# Mutating a nanobody against a CheW-like domain

The target was a CheW-like domain-containing protein from Pseudomonadota, possibly just one domain of it: MANDIRAVLIPIETDRKLLLPNAMVAEVMAMRSVDDSDVDEDWILGTVLWRGWDIPLIDYGLLTGYQNDEPTALASTDNIAVLKCINHPEDLPYFAVLSRGIPKLQLVSRGDIQLHEEKDVNHHAIASLVSIEDEMADIPNMNYLETQLISLIGEPA

The starting binder was a nanobody (VHH): EVQLVESGGGLVEAGGSLRLSCVASGLTSRISGMAWFRQVPGQEREFVSHITVEDGETYYADSVKGRFTISRDNAKNAMYLQMNELKPDDTAVYYCAAQVRPAGSSKGLFSRPFWGQGTQVTVSS

Co-folded model of the target and the binder:
Amino acid sequence: MANDIRAVLIPIETDRKLLLPNAMVAEVMAMRSVDDSDVDEDWILGTVLWRGWDIPLIDYGLLTGYQNDEPTALASTDNIAVLKCINHPEDLPYFAVLSRGIPKLQLVSRGDIQLHEEKDVNHHAIASLVSIEDEMADIPNMNYLETQLISLIGEPA
Amino acid sequence: EVQLVESGGGLVEAGGSLRLSCVASGLTSRISGMAWFRQVPGQEREFVSHITVEDGETYYADSVKGRFTISRDNAKNAMYLQMNELKPDDTAVYYCAAQVRPAGSSKGLFSRPFWGQGTQVTVSS
Repeated sequence: MANDIRAVLIPIETDRKLLLPNAMVAEVMAMRSVDDSDVDEDWILGTVLWRGWDIPLIDYGLLTGYQNDEPTALASTDNIAVLKCINHPEDLPYFAVLSRGIPKLQLVSRGDIQLHEEKDVNHHAIASLVSIEDEMADIPNMNYLETQLISLIGEPA
Repeated sequence: EVQLVESGGGLVEAGGSLRLSCVASGLTSRISGMAWFRQVPGQEREFVSHITVEDGETYYADSVKGRFTISRDNAKNAMYLQMNELKPDDTAVYYCAAQVRPAGSSKGLFSRPFWGQGTQVTVSS
């Protein structure tokens, strides 16, 4: 039987959360100034400064959502979850995900997770869809996210 | 552009200490942070520690907390990693990294980190 996992549930939308092991979250911080980027992708909000490290900030919900024509405006209640990159840290050590509310730390056992069918996964950034205590959550495809962000890093002048 | 040169690596017995240095040159005025990473052949590069330029705040990987101390000397454009209580598991090539903040009108996410050439640290039992 698998052990319980300390997990973080990051609110993406009203009824949708991102599920990650706590060990992958470097910090949760309040919304702060976002510097514009040259990237013409609406799910990339720009960059934020975290402990002297400029890191990309993404809107995972926009990336993986259906059809909201425009990104939802940033609000004072939004948060930033800084994630550790695990696949190519020499190219991109960290990136951040927009959180629509305060992420929750939760102990999750394997019996609490109900896996949904793979055919219901409709975006490459989603590794799995799960239910936890009647809430829907995405397990993100970290390799996909990191690879997409790395492909967009500009060279130094 | 920024150039980074590491030094201070070598062979040391378990329980010993080493002090790594990294000297930055070039366009150092826009460096926002400096970091140490390490890599064992056949494995991915692992974060060790970073220090902010402006405030001097520090962050450490759990595996090195309490044993390693990062510091910076503004006058010399140098960063140091004091490594105490070294273990065989600390054996790796240690890389200095720096991130340069883009100019205000710059287009792009950010620059890829600049890396030094690496310095070998070997801890024998």

Residues are numbered sequentially along each chain, not by an antibody scheme. All structures and binding changes described here were predicted by computation, and none was observed in an experiment.

The site centred on target residues Trp50 to Pro56. The binder's CDR1 and CDR2 met target Arg51, Gly52 and Trp53, while its framework lay against target Glu90 and Pro93. CDR3 covered a largely hydrophobic patch around target Ile44, Pro56 and Leu152, and reached target Asp54, Asp91 and, in the C-terminal tail, Pro156.

Each mutant was compared with the reference, meaning the best design up to that point.

## 1. His50Lys and Gln99Tyr

Binder His50, in CDR2, rested against target Arg51. Binder Gln99, in CDR3, touched target Trp53 and Asp54 and hydrogen-bonded to the latter's backbone.

Per the model, these mutations probably impaired recognition of the target, so the starting design remained the reference. No reliable complex emerged, leaving repulsion between the new lysine and target Arg51 only a conjecture.

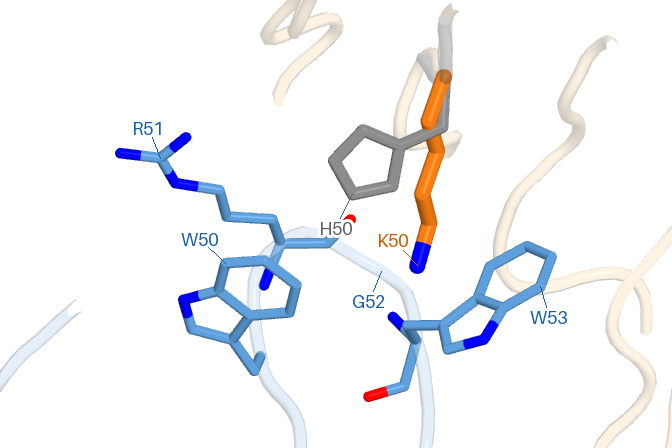
His50Lys is overlaid on the earlier pose, with the old side chain gray, the new one orange, and target Trp50, Arg51, Gly52 and Trp53 blue. Throughout, dashed lines are the polar contacts of just the one model drawn; some don't hold up in repeat predictions, and the text doesn't count them.

## 2. Ser106Thr and Phe110Leu

In CDR3, Ser106 had no stable partner, while Phe110 contacted target Pro56, Leu92 and Ile153.

The sequence containing both mutations was predicted to bind more tightly and became the reference. Binder Thr106 only grazed target Asp38. Binder Leu110 settled against target Ile55, Pro56 and Ile153 and formed a backbone hydrogen bond with target Gly154. Leucine may have fitted this patch better, though neither mutation was tested alone.

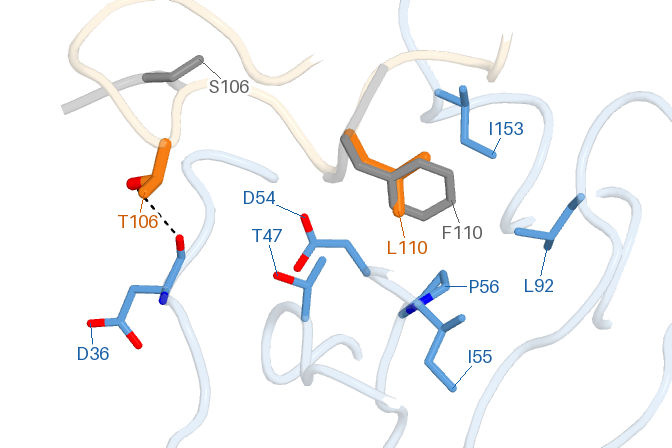
Phe110Leu and Ser106Thr are shown with target residues including Ile55, Pro56, Leu92 and Ile153.

## 3. Arg101Asp and Leu109Val

Binder Arg101, in CDR3, had initially paired with target Asp54 but had no lasting contact in this reference. Binder Leu109 nestled among target Val39, Ile44, Gly46, Thr47, Pro56 and Leu152.

When these mutations were made, predicted binding went down, and both were dropped. The binder shifted, Val109 merely brushed target Asp38, and binder Asp101 lay near target Asp54. Lost hydrophobic packing and charge repulsion could each have contributed.

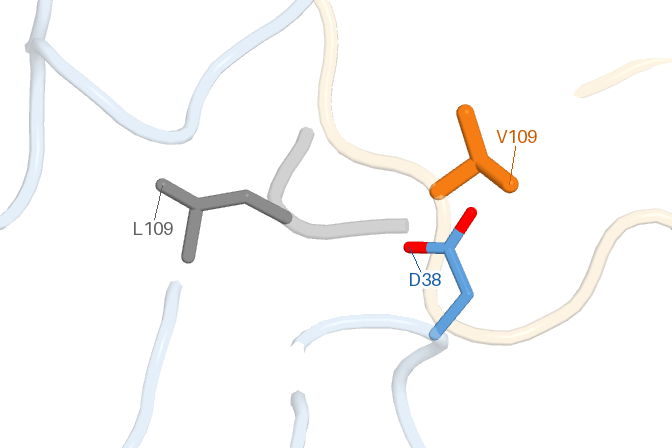
Leu109Val is shown with target Asp38, the old binder overlaid on the new pose.

## 4. Gln99Arg and Leu110Phe

Binder Gln99 still met target Trp53 and Asp54, and binder Leu110 lay against target Ile55, Pro56 and Ile153.

The binder bearing this pair was expected to stick less well than the reference and was set aside. Its Arg99 added a salt bridge to target Asp54, and its Phe110 traded target Ile55 for Leu92. Meanwhile, binder Arg112 lost a salt bridge to target Glu155, so a local gain may have been outweighed elsewhere.

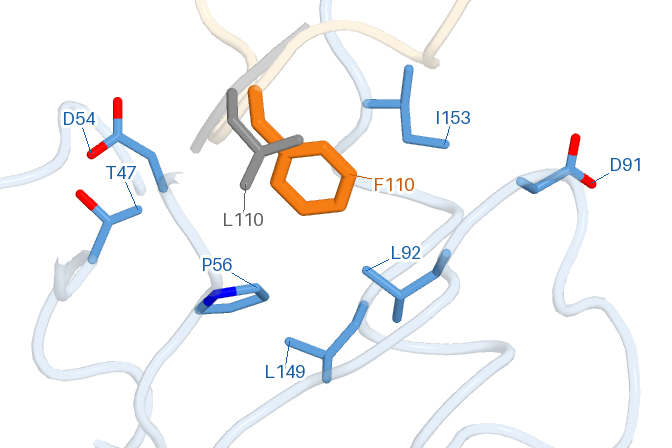
Leu110Phe is shown with target residues including Pro56, Leu92 and Ile153.

## 5. Tyr59Lys and Leu110Met

Binder Tyr59, in CDR2, covered target Arg51 and Gly52, while binder Leu110 touched target Ile55, Pro56 and Ile153.

For this binder, the mutations hindered predicted binding and were not kept. Binder Lys59 touched only target Arg51, and binder Met110 no longer reached target Ile153. Thinner packing, or a positive charge beside arginine, may explain the loss.

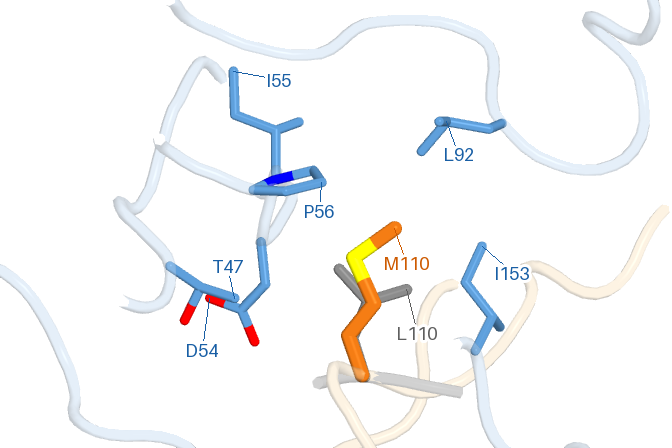
Leu110Met is shown with target residues including Ile55, Pro56 and Ile153.

## 6. Arg101Pro and Phe114Ile

Binder Arg101 lacked a stable partner, and Phe114, at the end of CDR3, leaned on target Pro156.

Per the model, these mutations probably enhanced recognition greatly, and the mutant became the reference. Binder Pro101 skimmed target Ala157, while binder Ile114 kept target Pro156. Binder Val100 now reached that proline too, and binder Leu110 gained target Thr47 and Asp54 but lost Ile153. Proline restricts the backbone, so a better-seated CDR3 is plausible, but the credit belongs to the pair.

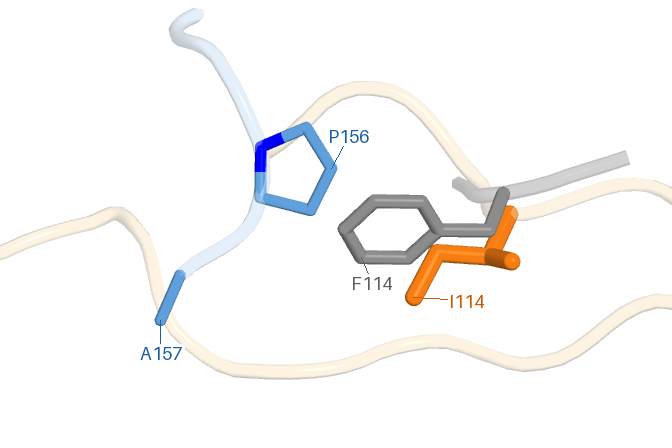
Phe114Ile is shown with target Pro156 and Ala157.

## 7. Leu109Tyr and Pro113Ile

Binder Leu109 sat among target Ile44, Gly46, Thr47, Pro56 and Leu152, sharing a backbone hydrogen bond with the last. Binder Pro113 touched target Trp53.

The sequence containing these mutations bound far more loosely in the model and was discarded. The pose moved, with binder Tyr109 lying instead against target Asp38, Val39, Ile153, Glu155 and Pro156. Binder Ile113 touched target Trp53 and Pro93. Tyrosine was perhaps too bulky for leucine's niche.

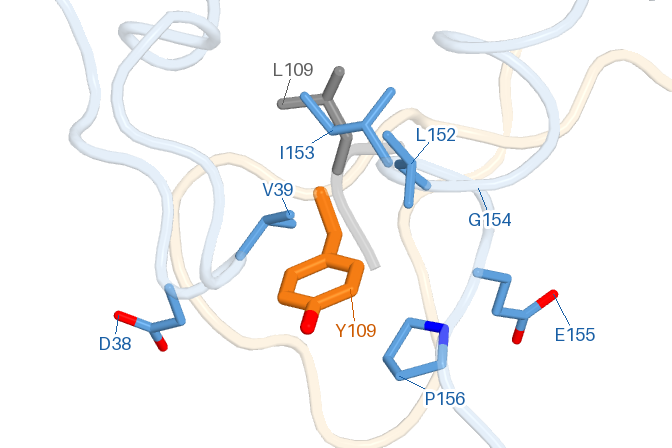
Leu109Tyr is shown with target Asp38, Val39 and Leu152 through Pro156.

## 8. Leu109Tyr and Leu110Phe

Binder Leu109 occupied the same niche, beside Leu110, which spanned target Thr47, Asp54, Ile55 and Pro56.

With both mutations made, computed binding fell sharply, and the reference stood. Binder Tyr109 hardly reached target Thr47, while binder Phe110 met target Val39, Thr47, Pro56 and Ile153. The backbone hydrogen bonds to target Leu152 and Gly154 were gone, suggesting that the rings had unseated this stretch of CDR3.

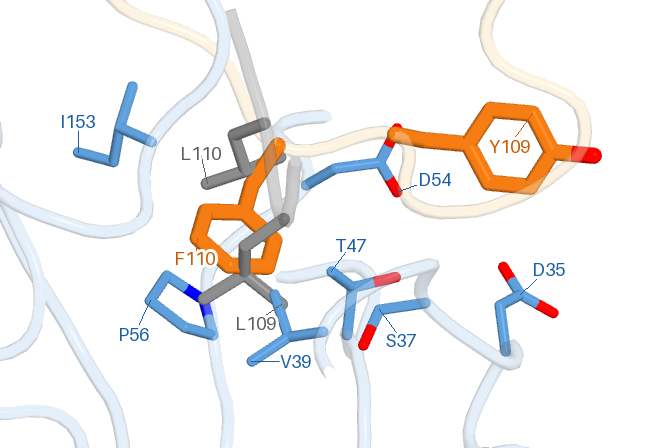
Leu109Tyr and Leu110Phe are shown with target residues including Val39, Thr47, Pro56 and Ile153.

## 9. Tyr59Glu and Pro101Ile

Binder Tyr59 lay over target Arg51 and Gly52, and binder Pro101 lightly touched target Ala157.

The binder bearing these mutations was predicted to stick far worse than the reference and was dropped. Its Glu59 touched target Arg51 without forming a salt bridge, and its Ile101 still only skimmed target Ala157. Losing the aromatic ring, the proline's stiffness, or both may have been responsible.

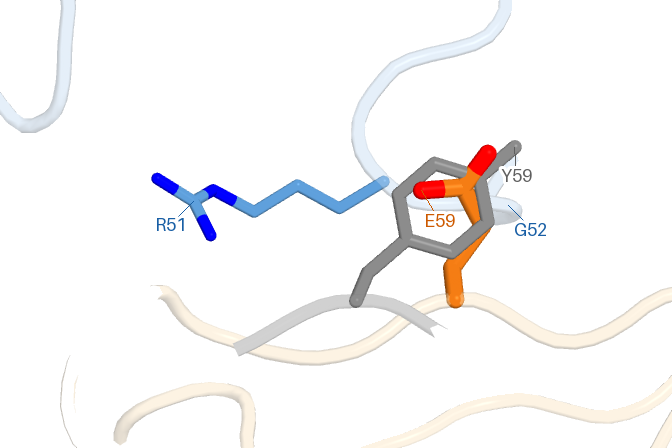
Tyr59Glu is shown with target Arg51 and Gly52.

## 10. Gln99Ile and Pro102Met

Binder Gln99 contacted target Trp53 and hydrogen-bonded to the backbone of target Asp54. Binder Pro102 had no regular partner.

This pair strongly hindered modelled binding and was rejected. Binder Met102 gained target Ile153 and Glu155, but binder Ile99 retained only target Trp53, and framework Glu44 lost a salt bridge to target Lys84. An isoleucine side chain cannot hydrogen-bond, and the new packing apparently did not repay the polar losses.

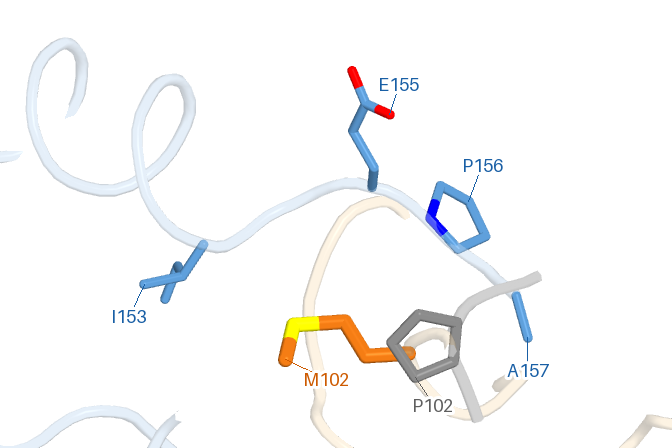
Pro102Met is shown with target Ile153, Glu155, Pro156 and Ala157.

## 11. Lys107Arg and Ser111Gly

In CDR3, Lys107 grazed target Asp38, and Ser111 rested on target Pro156.

Per the model, the mutations probably impaired recognition severely, so neither was retained. Binder Arg107 and Gly111 made only glancing contacts, with target Asp36 and Ile153 respectively. Glycine removed a side chain and may also have made the loop too flexible.

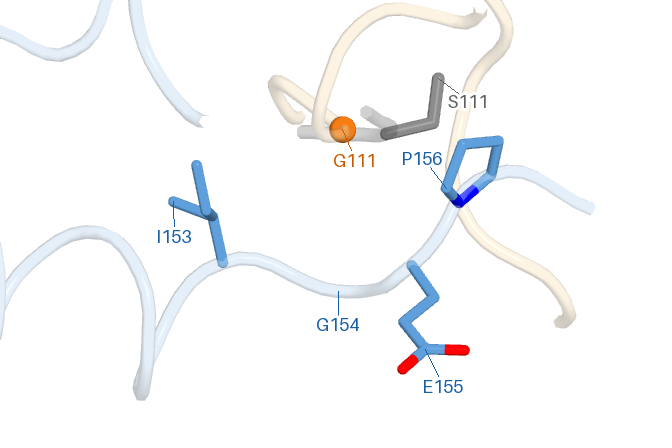
Ser111Gly is shown with target Ile153 through Pro156.

## 12. Leu109Pro and Arg112Pro

Binder Leu109 filled its hydrophobic niche, and binder Arg112 formed salt bridges with target Asp91 and Glu155. Their backbones hydrogen-bonded to target Leu152 and Gly154 respectively.

The sequence containing both prolines was predicted to bind much more loosely and was discarded. It could not be placed on the target with confidence. Proline lacks both a charge and a backbone amide hydrogen, so it could have disrupted either kind of interaction.

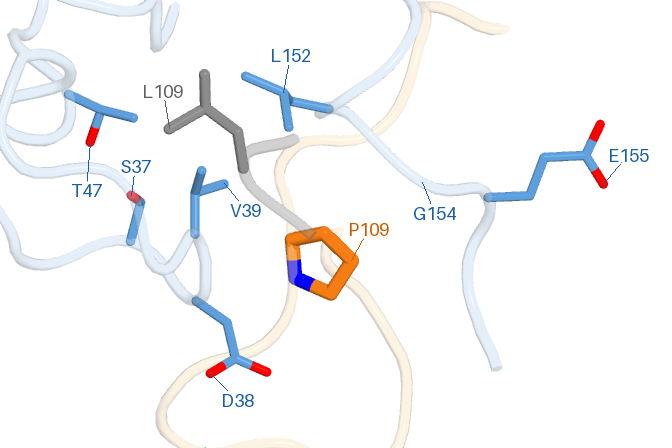
Leu109Pro is shown with target residues including Val39, Thr47, Leu152 and Gly154.

## 13. His50Gln and Tyr59Asn

Binder His50 now hydrogen-bonded to the backbone of target Arg51 and touched target Gly52 and Trp53. Binder Tyr59 covered target Arg51 and Gly52.

Making these mutations sent predicted binding steeply down, leaving the reference unchanged. Both new residues touched only target Arg51, and the hydrogen bond disappeared. The amides presumably covered this target loop less well than the rings had.

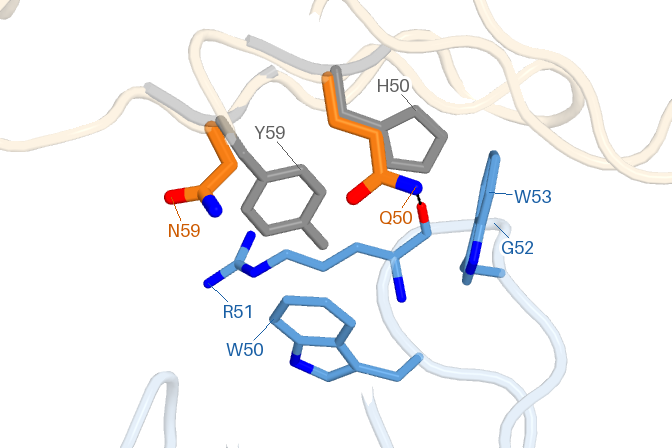
His50Gln and Tyr59Asn are shown with target Trp50 through Trp53, the old binder overlaid on the new pose.

## 14. Val100Trp and Ala103Val

In CDR3, Val100 lay against target Pro156, and Ala103 against target Ala157.

The binder bearing this pair was expected to stick much less well than the reference and was set aside. Its Trp100 moved to target Ala157, while its Val103 found no stable partner. The larger side chains may have fitted poorly beside the target's tail.

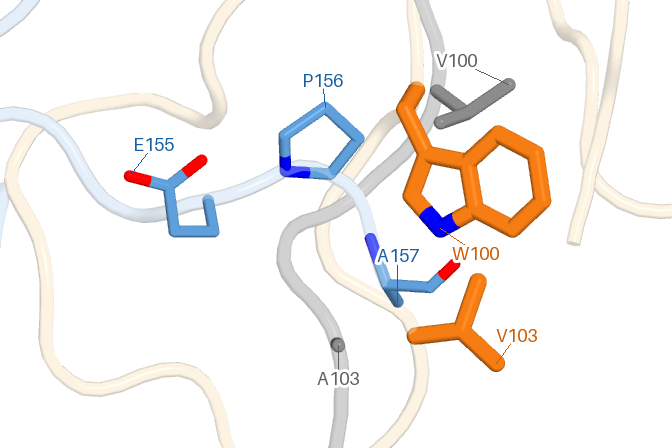
Val100Trp and Ala103Val are shown with target Glu155, Pro156 and Ala157.

## 15. Tyr59Glu and Arg112Trp

Binder Tyr59 contacted target Arg51 and Gly52, while binder Arg112 bridged target Asp91 and Glu155.

For this binder, the mutations greatly hindered computed binding and were dropped. No dependable pose was available to explain why, although tryptophan could not have supplied the positive charge between the two target acids.

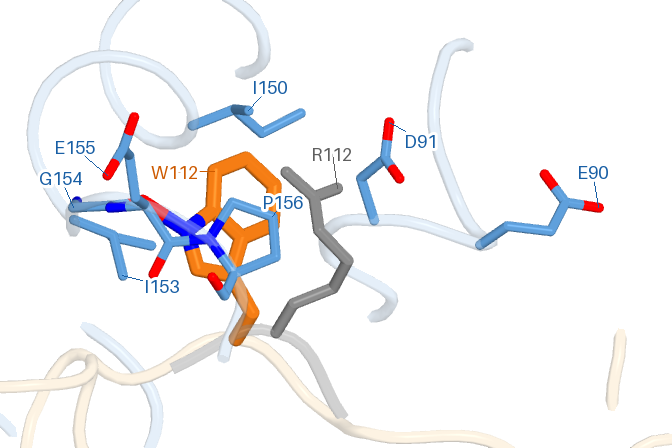
Arg112Trp is shown with target residues including Asp91, Gly154 and Glu155.

## 16. Ala103Ser and Arg112Lys

Binder Ala103 touched target Ala157. Binder Arg112 paired with target Asp91 and Glu155 and shared a backbone hydrogen bond with target Gly154.

Per the model, these mutations probably enhanced recognition, and the mutant became the reference. Binder Ser103 stayed on target Ala157. Binder Lys112 preserved the salt bridges and hydrogen bond while adding packing against target Ile153 and Glu155. The slimmer lysine may have fitted better, though the serine's share is unknown.

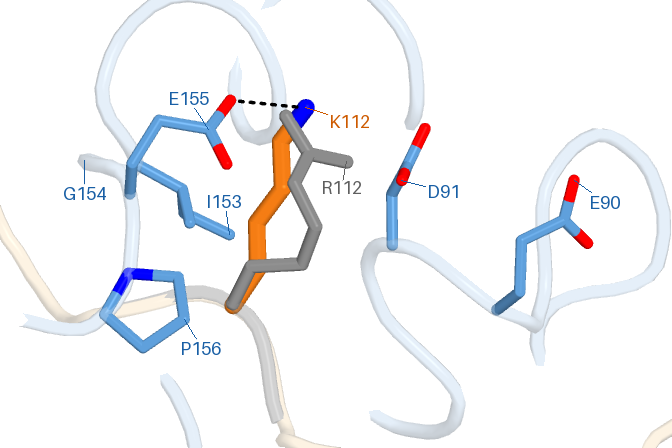
Arg112Lys is shown with target residues including Asp91, Ile153, Gly154 and Glu155.

## 17. Leu109Glu and Lys112Arg

Binder Leu109 contacted target Ile44, Gly46, Pro56 and Leu152, while binder Lys112 lay against target Asp91, Ile153 and Glu155.

The sequence containing these mutations was predicted to bind far more loosely and was rejected. Binder Glu109 left the niche and only brushed target Asp38, probably because burying a charge is costly. Binder Arg112 kept the salt bridge to target Glu155 but not that to Asp91.

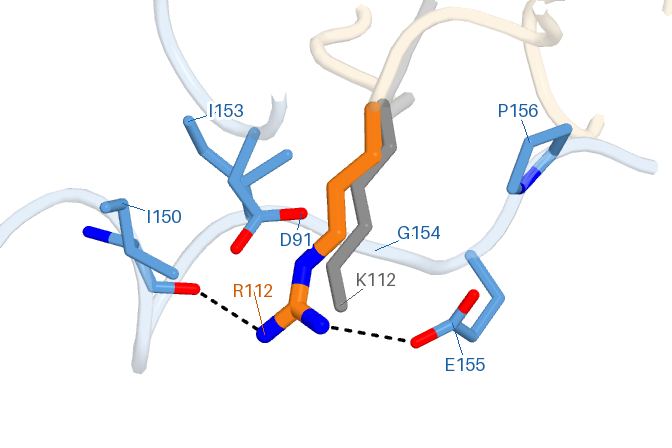
Lys112Arg is shown with target residues including Asp91, Ile150, Ile153 and Glu155.

## The resulting design

Mutant 16 was the best overall: EVQLVESGGGLVEAGGSLRLSCVASGLTSRISGMAWFRQVPGQEREFVSHITVEDGETYYADSVKGRFTISRDNAKNAMYLQMNELKPDDTAVYYCAAQVPPSGSTKGLLSKPIWGQGTQVTVSS

It carried Arg101Pro, Ala103Ser, Ser106Thr, Phe110Leu, Arg112Lys and Phe114Ile, all in CDR3. Its interface was modelled with confidence, and its predicted binding was far better than the starting design's.

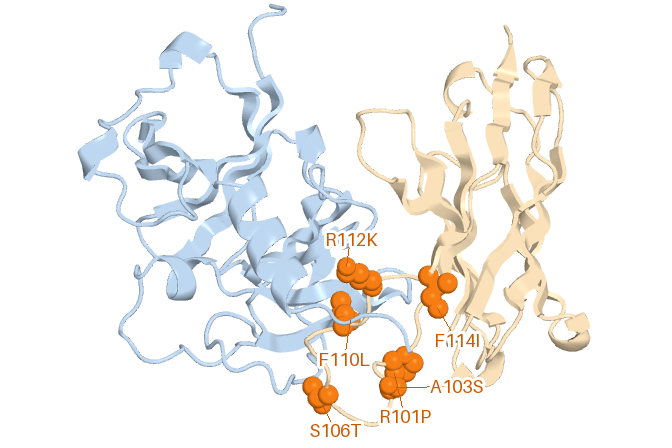
The final complex is shown with the target pale blue, the binder pale orange, and side chains that differ from the start as orange spheres.

## What this target wants from a binder

Because mutations came in pairs, preferences at single positions remain inferences. The predictions favored leucines at binder positions 109 and 110, packed around target Pro56, with backbone hydrogen bonds to target Leu152 and Gly154. They also favored a positive residue at binder position 112, lysine in the best design, between target Asp91 and Glu155. Near the target's tail, the preferred binder combined Pro101 and Ile114 with the compact Val100, Ser103 and Ser111.

Along target Arg51 to Asp54, the predictions favored keeping the rings of binder His50 and Tyr59 and the hydrogen-bonding amide of binder Gln99. Framework Phe37, Glu44, Arg45, Phe47 and Trp115 also supported the interface but were never varied.

The changes to avoid, as predicted, were an aromatic, shorter, acidic or proline residue at binder position 109, phenylalanine or methionine at 110, loss of the charge at 112, and loss of the rings at 50 and 59.